# Side-chain changes in a minibinder against a DUF5678 domain-containing protein

Target, a DUF5678 domain-containing protein from the Microgenomates group (possibly one domain of it): MKAIDMTRIYRDYKGKWVALKSPTDMTVVASAKTLQEALFKAQKKGIKMPLMVDIPKEMLPIVGLGKISS

Starting minibinder, 78 residues: HPLRLPSVGIEVPPDASLGLLRVRALRDPNHRIEIAIPFPRDVTADEMRERFRQIGVDLSDEQVRRLKRLFDEALAAN

A model of the two together, with the target as the first chain:
Amino acid sequence: MKAIDMTRIYRDYKGKWVALKSPTDMTVVASAKTLQEALFKAQKKGIKMPLMVDIPKEMLPIVGLGKISS
Amino acid sequence: HPLRLPSVGIEVPPDASLGLLRVRALRDPNHRIEIAIPFPRDVTADEMRERFRQIGVDLSDEQVRRLKRLFDEALAAN
Repeated sequence: MKAIDMTRIYRDYKGKWVALKSPTDMTVVASAKTLQEALFKAQKKGIKMPLMVDIPKEMLPIVGLGKISS
Repeated sequence: HPLRLPSVGIEVPPDASLGLLRVRALRDPNHRIEIAIPFPRDVTADEMRERFRQIGVDLSDEQVRRLKRLFDEALAAN
């Protein structure tokens, strides 16, 4: 189940942009400090349209019910 | 609850073969997450809606028309 691995991404890529293979395949194919670098790295590996996500540097305490609705 | 407008920006990389639709939550300090969704220059509104559906976001007709217009305008300016 691909969507359940976001916890590992938040842990391992703090403060970075990650390039995910697709919205339904959350495999990290590249990461970098900036959006453009991460995108470029993914495209060099043949992933032309990766989903880009900016991982926060601090993981705020979100426990139990998950995210707080605005 | 306060009125919230999503922050949307269009970034065009130097090669200009695609545009990046940047979306972030402005008023959720516990989830300060920004995503950037690449689209080819010739993306249709229907394709844009489908890509958002795949990430769990259902856009209204008005929202997708507005995003598509902003996207096209940004690409034309480059």

The site centred on a target strand, where M52 and D54 formed backbone hydrogen bonds with binder A36 and E34, respectively. Around this pairing, the binder met the target's helical residues L35, Q36 and L39, aromatic Y10 and W17, and loop residues including P23, M49 and P50.

All structures and binding effects here came from computation rather than experiment. Each trial was compared with the baseline, the best design up to that point.

## 1. I33P/L67V

Predicted affinity increased with I33P/L67V, which became the baseline. In a binder loop, P33 kept the isoleucine's contact with target Y10 and added L65, while position 67, in the second helix, made no lasting contact before or after. The binder shifted, bringing its L18, R32 and I35 against target Q36, I62 and L51, respectively, and giving up contacts including E11's hydrogen bond to target Q36. Proline may have stiffened the loop, but neither change was tested alone.

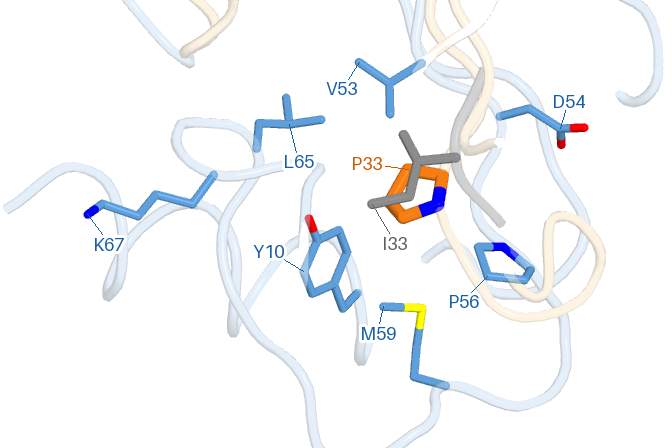
I33P is shown with the old side chain in gray, the new one in orange, and target residues including Y10, V53 and L65 in blue. Here and below, any dashes link polar atoms that lie close in one sampled model; a bond that most other predictions lack is treated as absent in the text.

## 2. R51T

R51T was predicted to diminish binding. In the binder's first helix, R51 had grazed target P23 and M49, whereas threonine reached only P23. The pose moved, separating binder R32 from target I62. Arginine's length may have helped at this edge of the site.

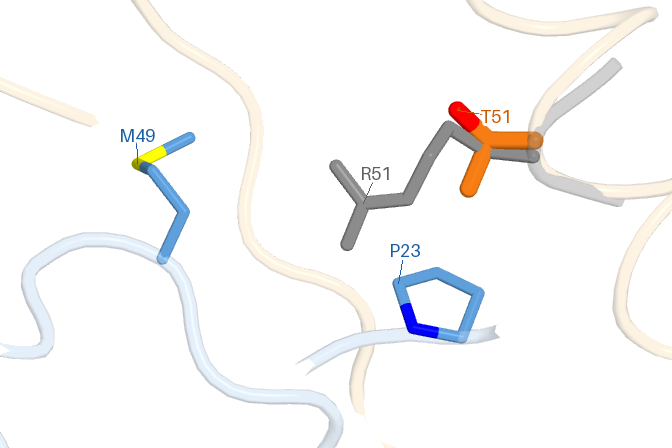
R51T is shown beside target P23 and M49.

## 3. L20V

With L20V, predicted affinity decreased. Leucine in the binder's third strand had rested against target L35 and L39, which the shorter valine only brushed. The binder resettled, losing contacts with target Q36, I62 and L51 while gaining others with M49 and L35. Looser hydrophobic packing may have been costly in this baseline.

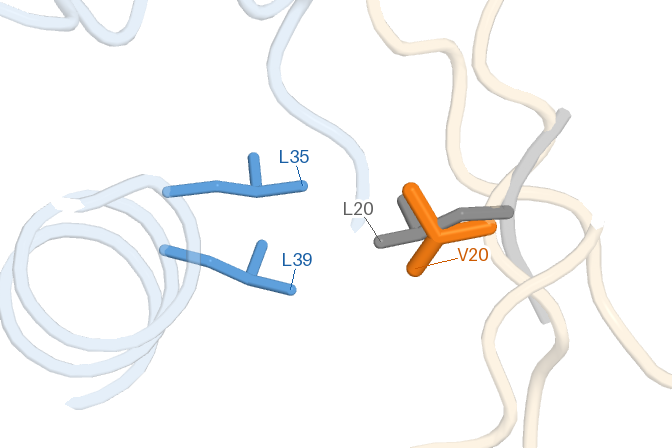
L20V appears with target L35 and L39.

## 4. V43A

V43A was predicted to be strongly damaging. Neither side chain at this binder loop position held a contact with the target, yet the pose changed and contacts with target Q36, I62 and L65 were lost. Direct contacts did not explain the result; valine may have supported the binder's own fold.

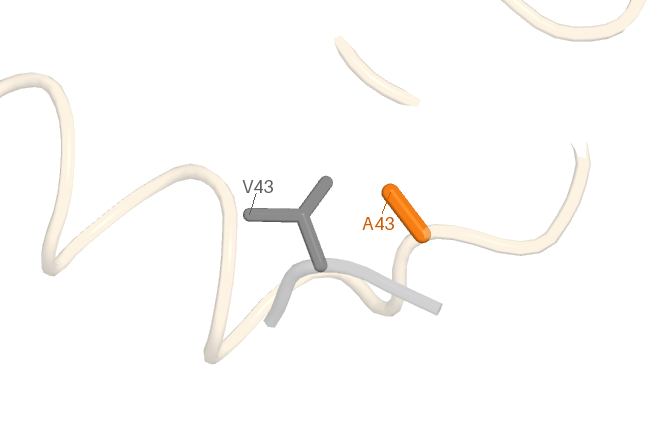
V43A is shown with no target residue near enough to draw.

## 5. D15L/R32H

Predicted affinity decreased sharply with D15L/R32H. In the binder's second strand, position 15 exchanged a glancing contact with target Q36 for packing against L35. Loop residue H32 lost arginine's contact with target I62 and only skimmed P56 and L60, while binder P33 left target L65. Either change could have been responsible.

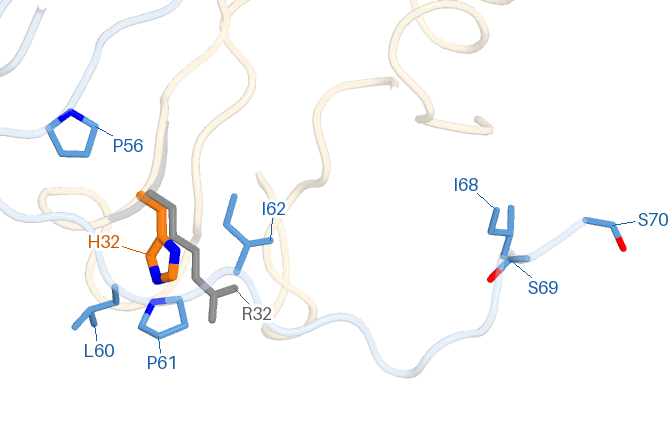
R32H is shown among target residues including P56, L60 and I62.

## 6. R32K

R32K was predicted to be tolerated, and the baseline stayed as it was. Lysine kept the positive charge but gave up target I62 for a faint contact with P56, suggesting that packing against I62 was dispensable.

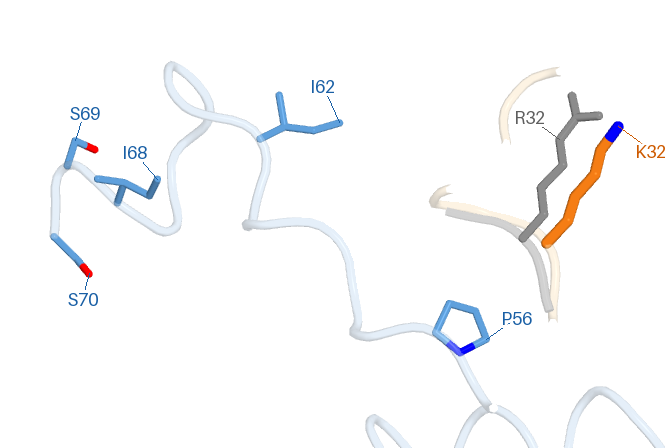
R32K appears with target residues including P56 and I62.

## 7. L20Q/R51Q

L20Q/R51Q was predicted to diminish binding greatly. The complex could not be modelled reliably, so the new contacts were unknown. Polar glutamine might poorly replace binder L20 against hydrophobic target L35 and L39, but the loss of binder R51, near target P23 and M49, could also have contributed.

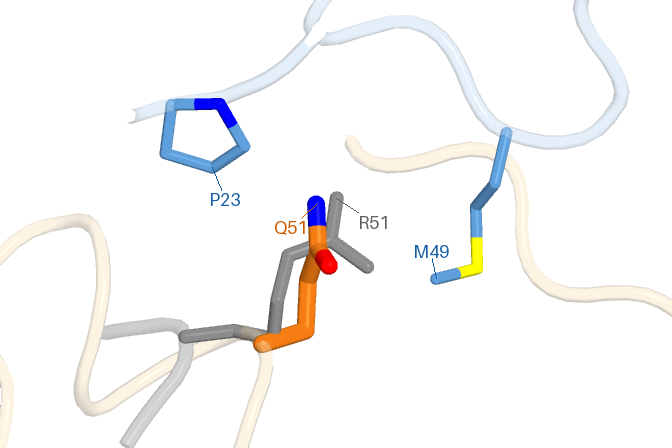
R51Q is shown with target P23 and M49.

## 8. G56L

G56L brought a large decrease in predicted affinity. Both residues at this binder loop position lightly touched target G66, but the binder moved, and its L18 and R32 left target Q36 and I62. Glycine may have allowed a backbone turn or close fit that bulky leucine could not.

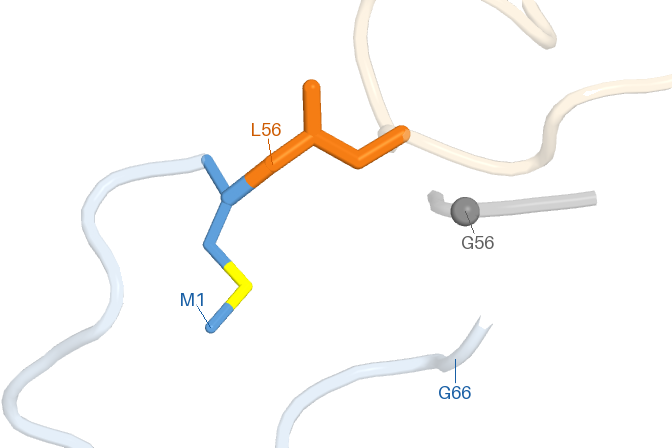
G56L appears beside target M1 and G66.

## 9. R32E/A36I

R32E/A36I was predicted to be severely damaging, and no dependable binding arrangement emerged. In the binder's fourth strand, A36 had nestled among target W17, L35 and M52, where isoleucine might crowd the backbone pairing. R32E also reversed a charge beside target I62, so the cause remained unresolved.

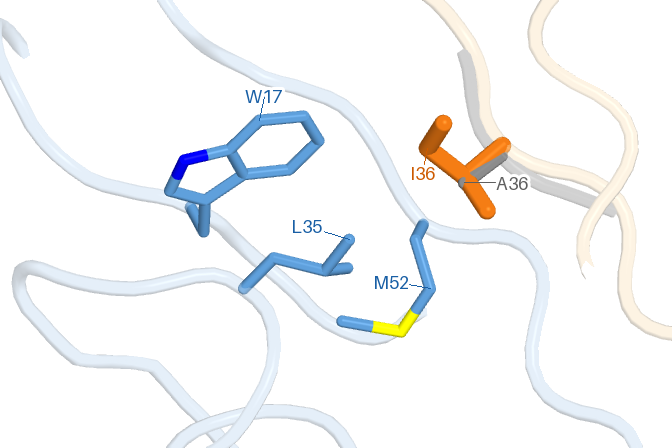
A36I is shown among target W17, L35 and M52.

## 10. H31Y/P33R

Predicted affinity decreased steeply with H31Y/P33R. Binder loop position 31 moved from target E58 and L60 to M59. Binder R33 still lay against target Y10 and added a hydrogen bond to it, but lost L65 as the pose shifted. The new bond evidently did not offset the pair's cost, which may have included a more flexible loop.

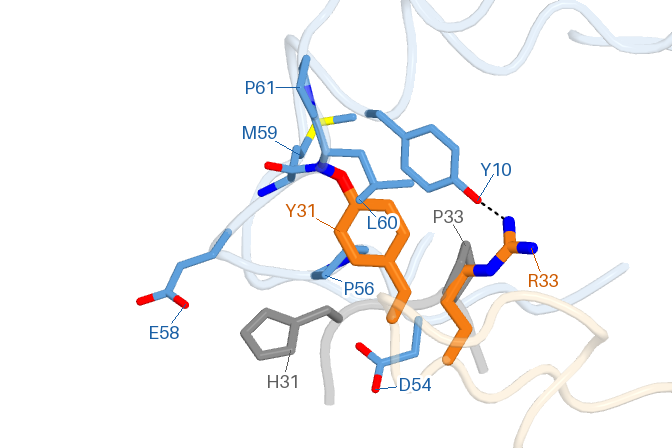
P33R and H31Y appear with target residues including Y10, E58, M59 and L60.

## 11. I35R/G56S

I35R/G56S left predicted affinity about the same and was not carried forward. In the binder's fourth strand, R35 kept the contact with target L51 and traded L65 and I68 for V53, perhaps because arginine's aliphatic stem could stand in for isoleucine. Binder S56 lost glycine's marginal contact with target G66.

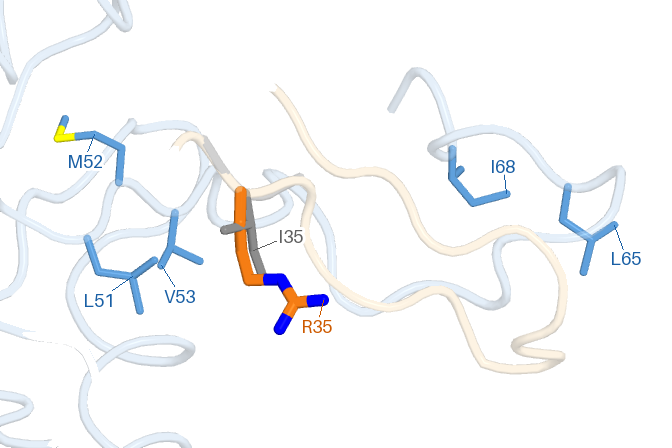
I35R is shown with target L51, M52, V53, L65 and I68.

## 12. L20V/A25P

L20V/A25P was predicted to boost binding, and both changes entered the baseline. Binder V20 again only brushed target L35 and L39, and position 25, in the same strand, had no persistent contact as either residue. Binder P38 gained target L39, while binder R32 lost target I62.

Because L20V alone had lowered predicted affinity on the same baseline, A25P made the difference, at least alongside V20. Proline may have favorably constrained the backbone.

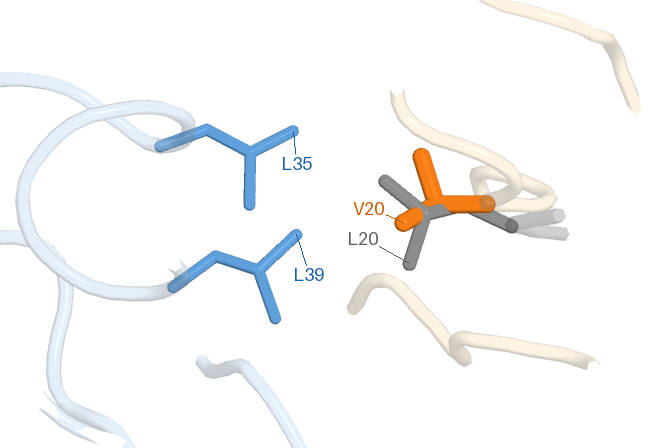
L20V is shown next to target L35 and L39.

## 13. R41K

Predicted affinity was essentially unchanged by R41K, which was not retained. Neither residue at this binder loop position engaged the target consistently, and the positive charge was conserved.

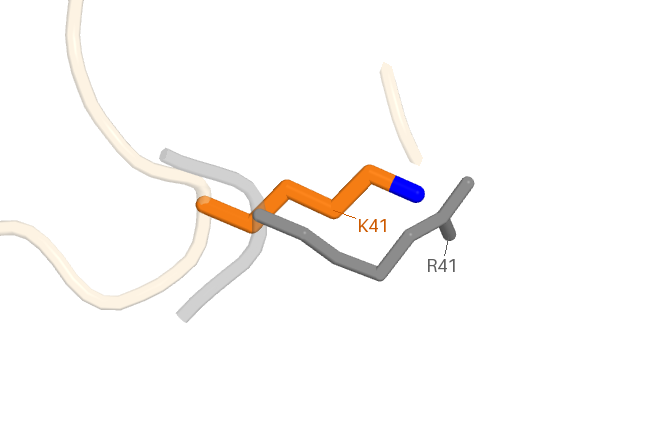
R41K appears with no target residue within drawing range.

## 14. L18M/E34R

L18M/E34R was predicted to be damaging. Binder loop position 18 kept target Q36 but exchanged F40 for L35. In another loop, R34 preserved the backbone hydrogen bond with target D54 and removed the like-charge pairing, but lost glutamate's packing against target W17. Losing either aromatic contact may have outweighed any electrostatic relief.

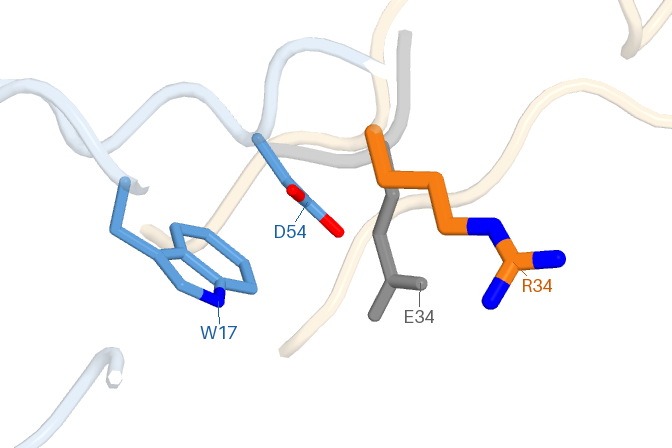
E34R is shown with target W17 and D54.

## 15. L18F

L18F was predicted to diminish binding substantially. Leucine had fitted against target Q36 and F40, whereas phenylalanine lay on L39 in an altered pose. Hydrophobicity alone therefore seemed insufficient, and the rigid ring may have been the wrong shape for this part of the helix.

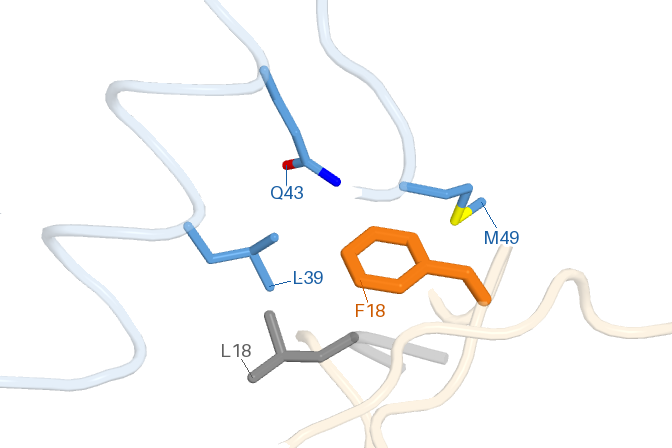
L18F is shown with target L39, Q43 and M49, with the old binder laid onto the new pose.

## 16. R51Q/I55N

With R51Q/I55N, both in the binder's first helix, predicted affinity decreased greatly. Position 51 swapped light contacts with target M49 and P50 for one with P23. N55 still met target L51, but set a polar amide against that hydrophobic side chain, and binder L18 left target Q36 and F40. The polarity mismatch, the loss of arginine or both could explain the decline.

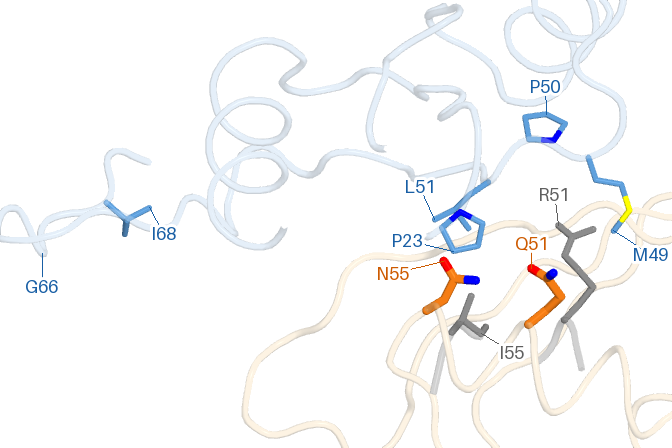
I55N and R51Q appear with target residues including P23, M49, P50 and L51.

## 17. P13A

P13A was predicted to be advantageous and joined the baseline. Neither residue, in the binder's second strand, maintained a target contact. Elsewhere, binder L18 and R22 gained packing against target L35, while binder P38 lost target L39. Alanine restores a backbone NH and may have relaxed the strand, acting on the interface indirectly.

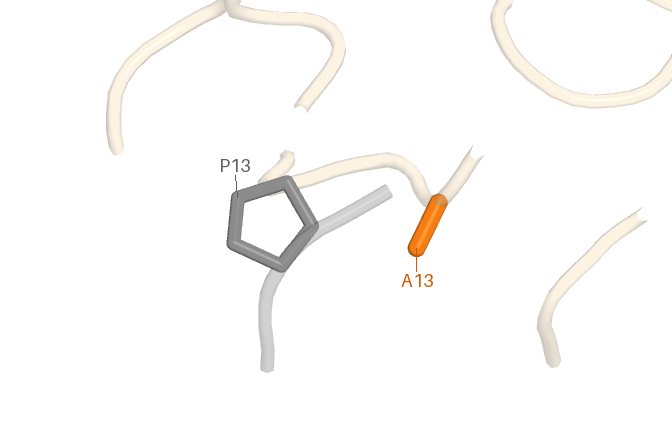
P13A is shown with the old binder superimposed on the new pose and no target residue close enough to draw.

## 18. D28A

D28A was predicted to be tolerated but was not adopted. This binder loop position had no stable target contact before or after. As the pose shifted, binder H31 met target L60, and binder R32 lay against target K67 and hydrogen-bonded to its backbone, while binder P33 left target Y10. These gains and losses may have cancelled.

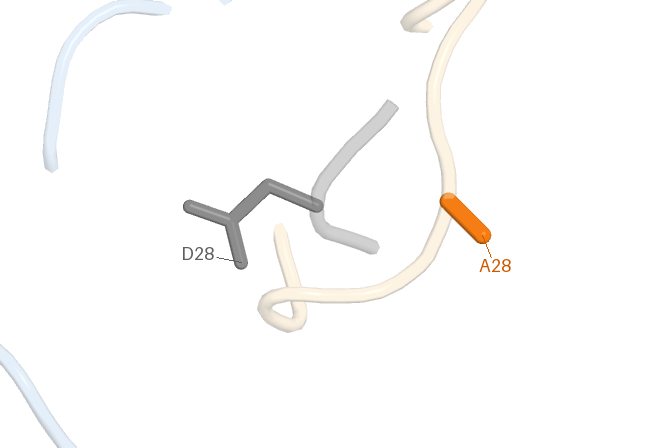
D28A is shown with the old binder overlaid on the new pose and no target residue near enough to include.

## The final design and what the target favors

The best design came from trial 17 and carried P13A/L20V/A25P/I33P/L67V. Its predicted affinity was far higher than the starting design's, and its interface was modelled with confidence.

Final sequence: HPLRLPSVGIEVAPDASLGVLRVRPLRDPNHRPEIAIPFPRDVTADEMRERFRQIGVDLSDEQVRRVKRLFDEALAAN

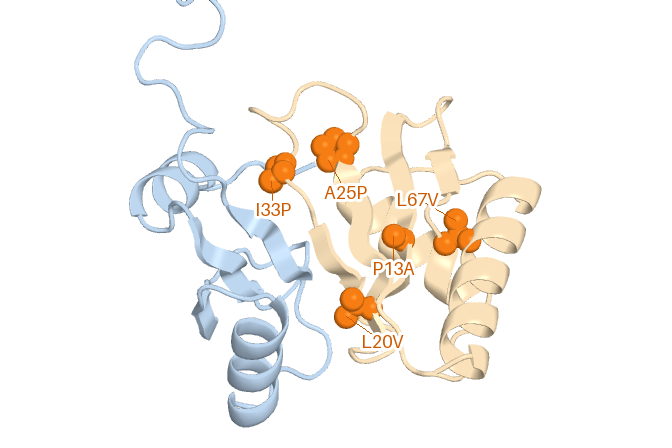
The final complex is shown with the target in pale blue, the binder in pale orange, and side chains that differ from the start as orange spheres.

The predictions favored a binder that paired its backbone with target M52 and D54 and surrounded that pairing with mostly nonpolar packing. At the centre, small binder A36 fitted among target W17, L35 and M52, and binder E34 lay against W17 despite the nearby like charge. Binder L18 supplied a branched aliphatic side chain for target L35, Q36 and F40, joined at L35 by binder R22. Prolines covered other patches, with binder P33 on target Y10 and V53, and binder P38 and P40 around target M49. Binder Q54 met target P23, and hydrophobic binder I55 met target L51.

The predictions also favored keeping binder V43, a long arginine at 51 and a small residue at 56, with alanine at 13 and valine at 20 only alongside P25. They argued against phenylalanine at 18 and leucine at 56. Bulk at 36 and polar amides at 20 or 55 also looked unfavorable, although that evidence came only from paired changes. Positions without direct contacts mattered too, probably by shaping how the binder presented its interface.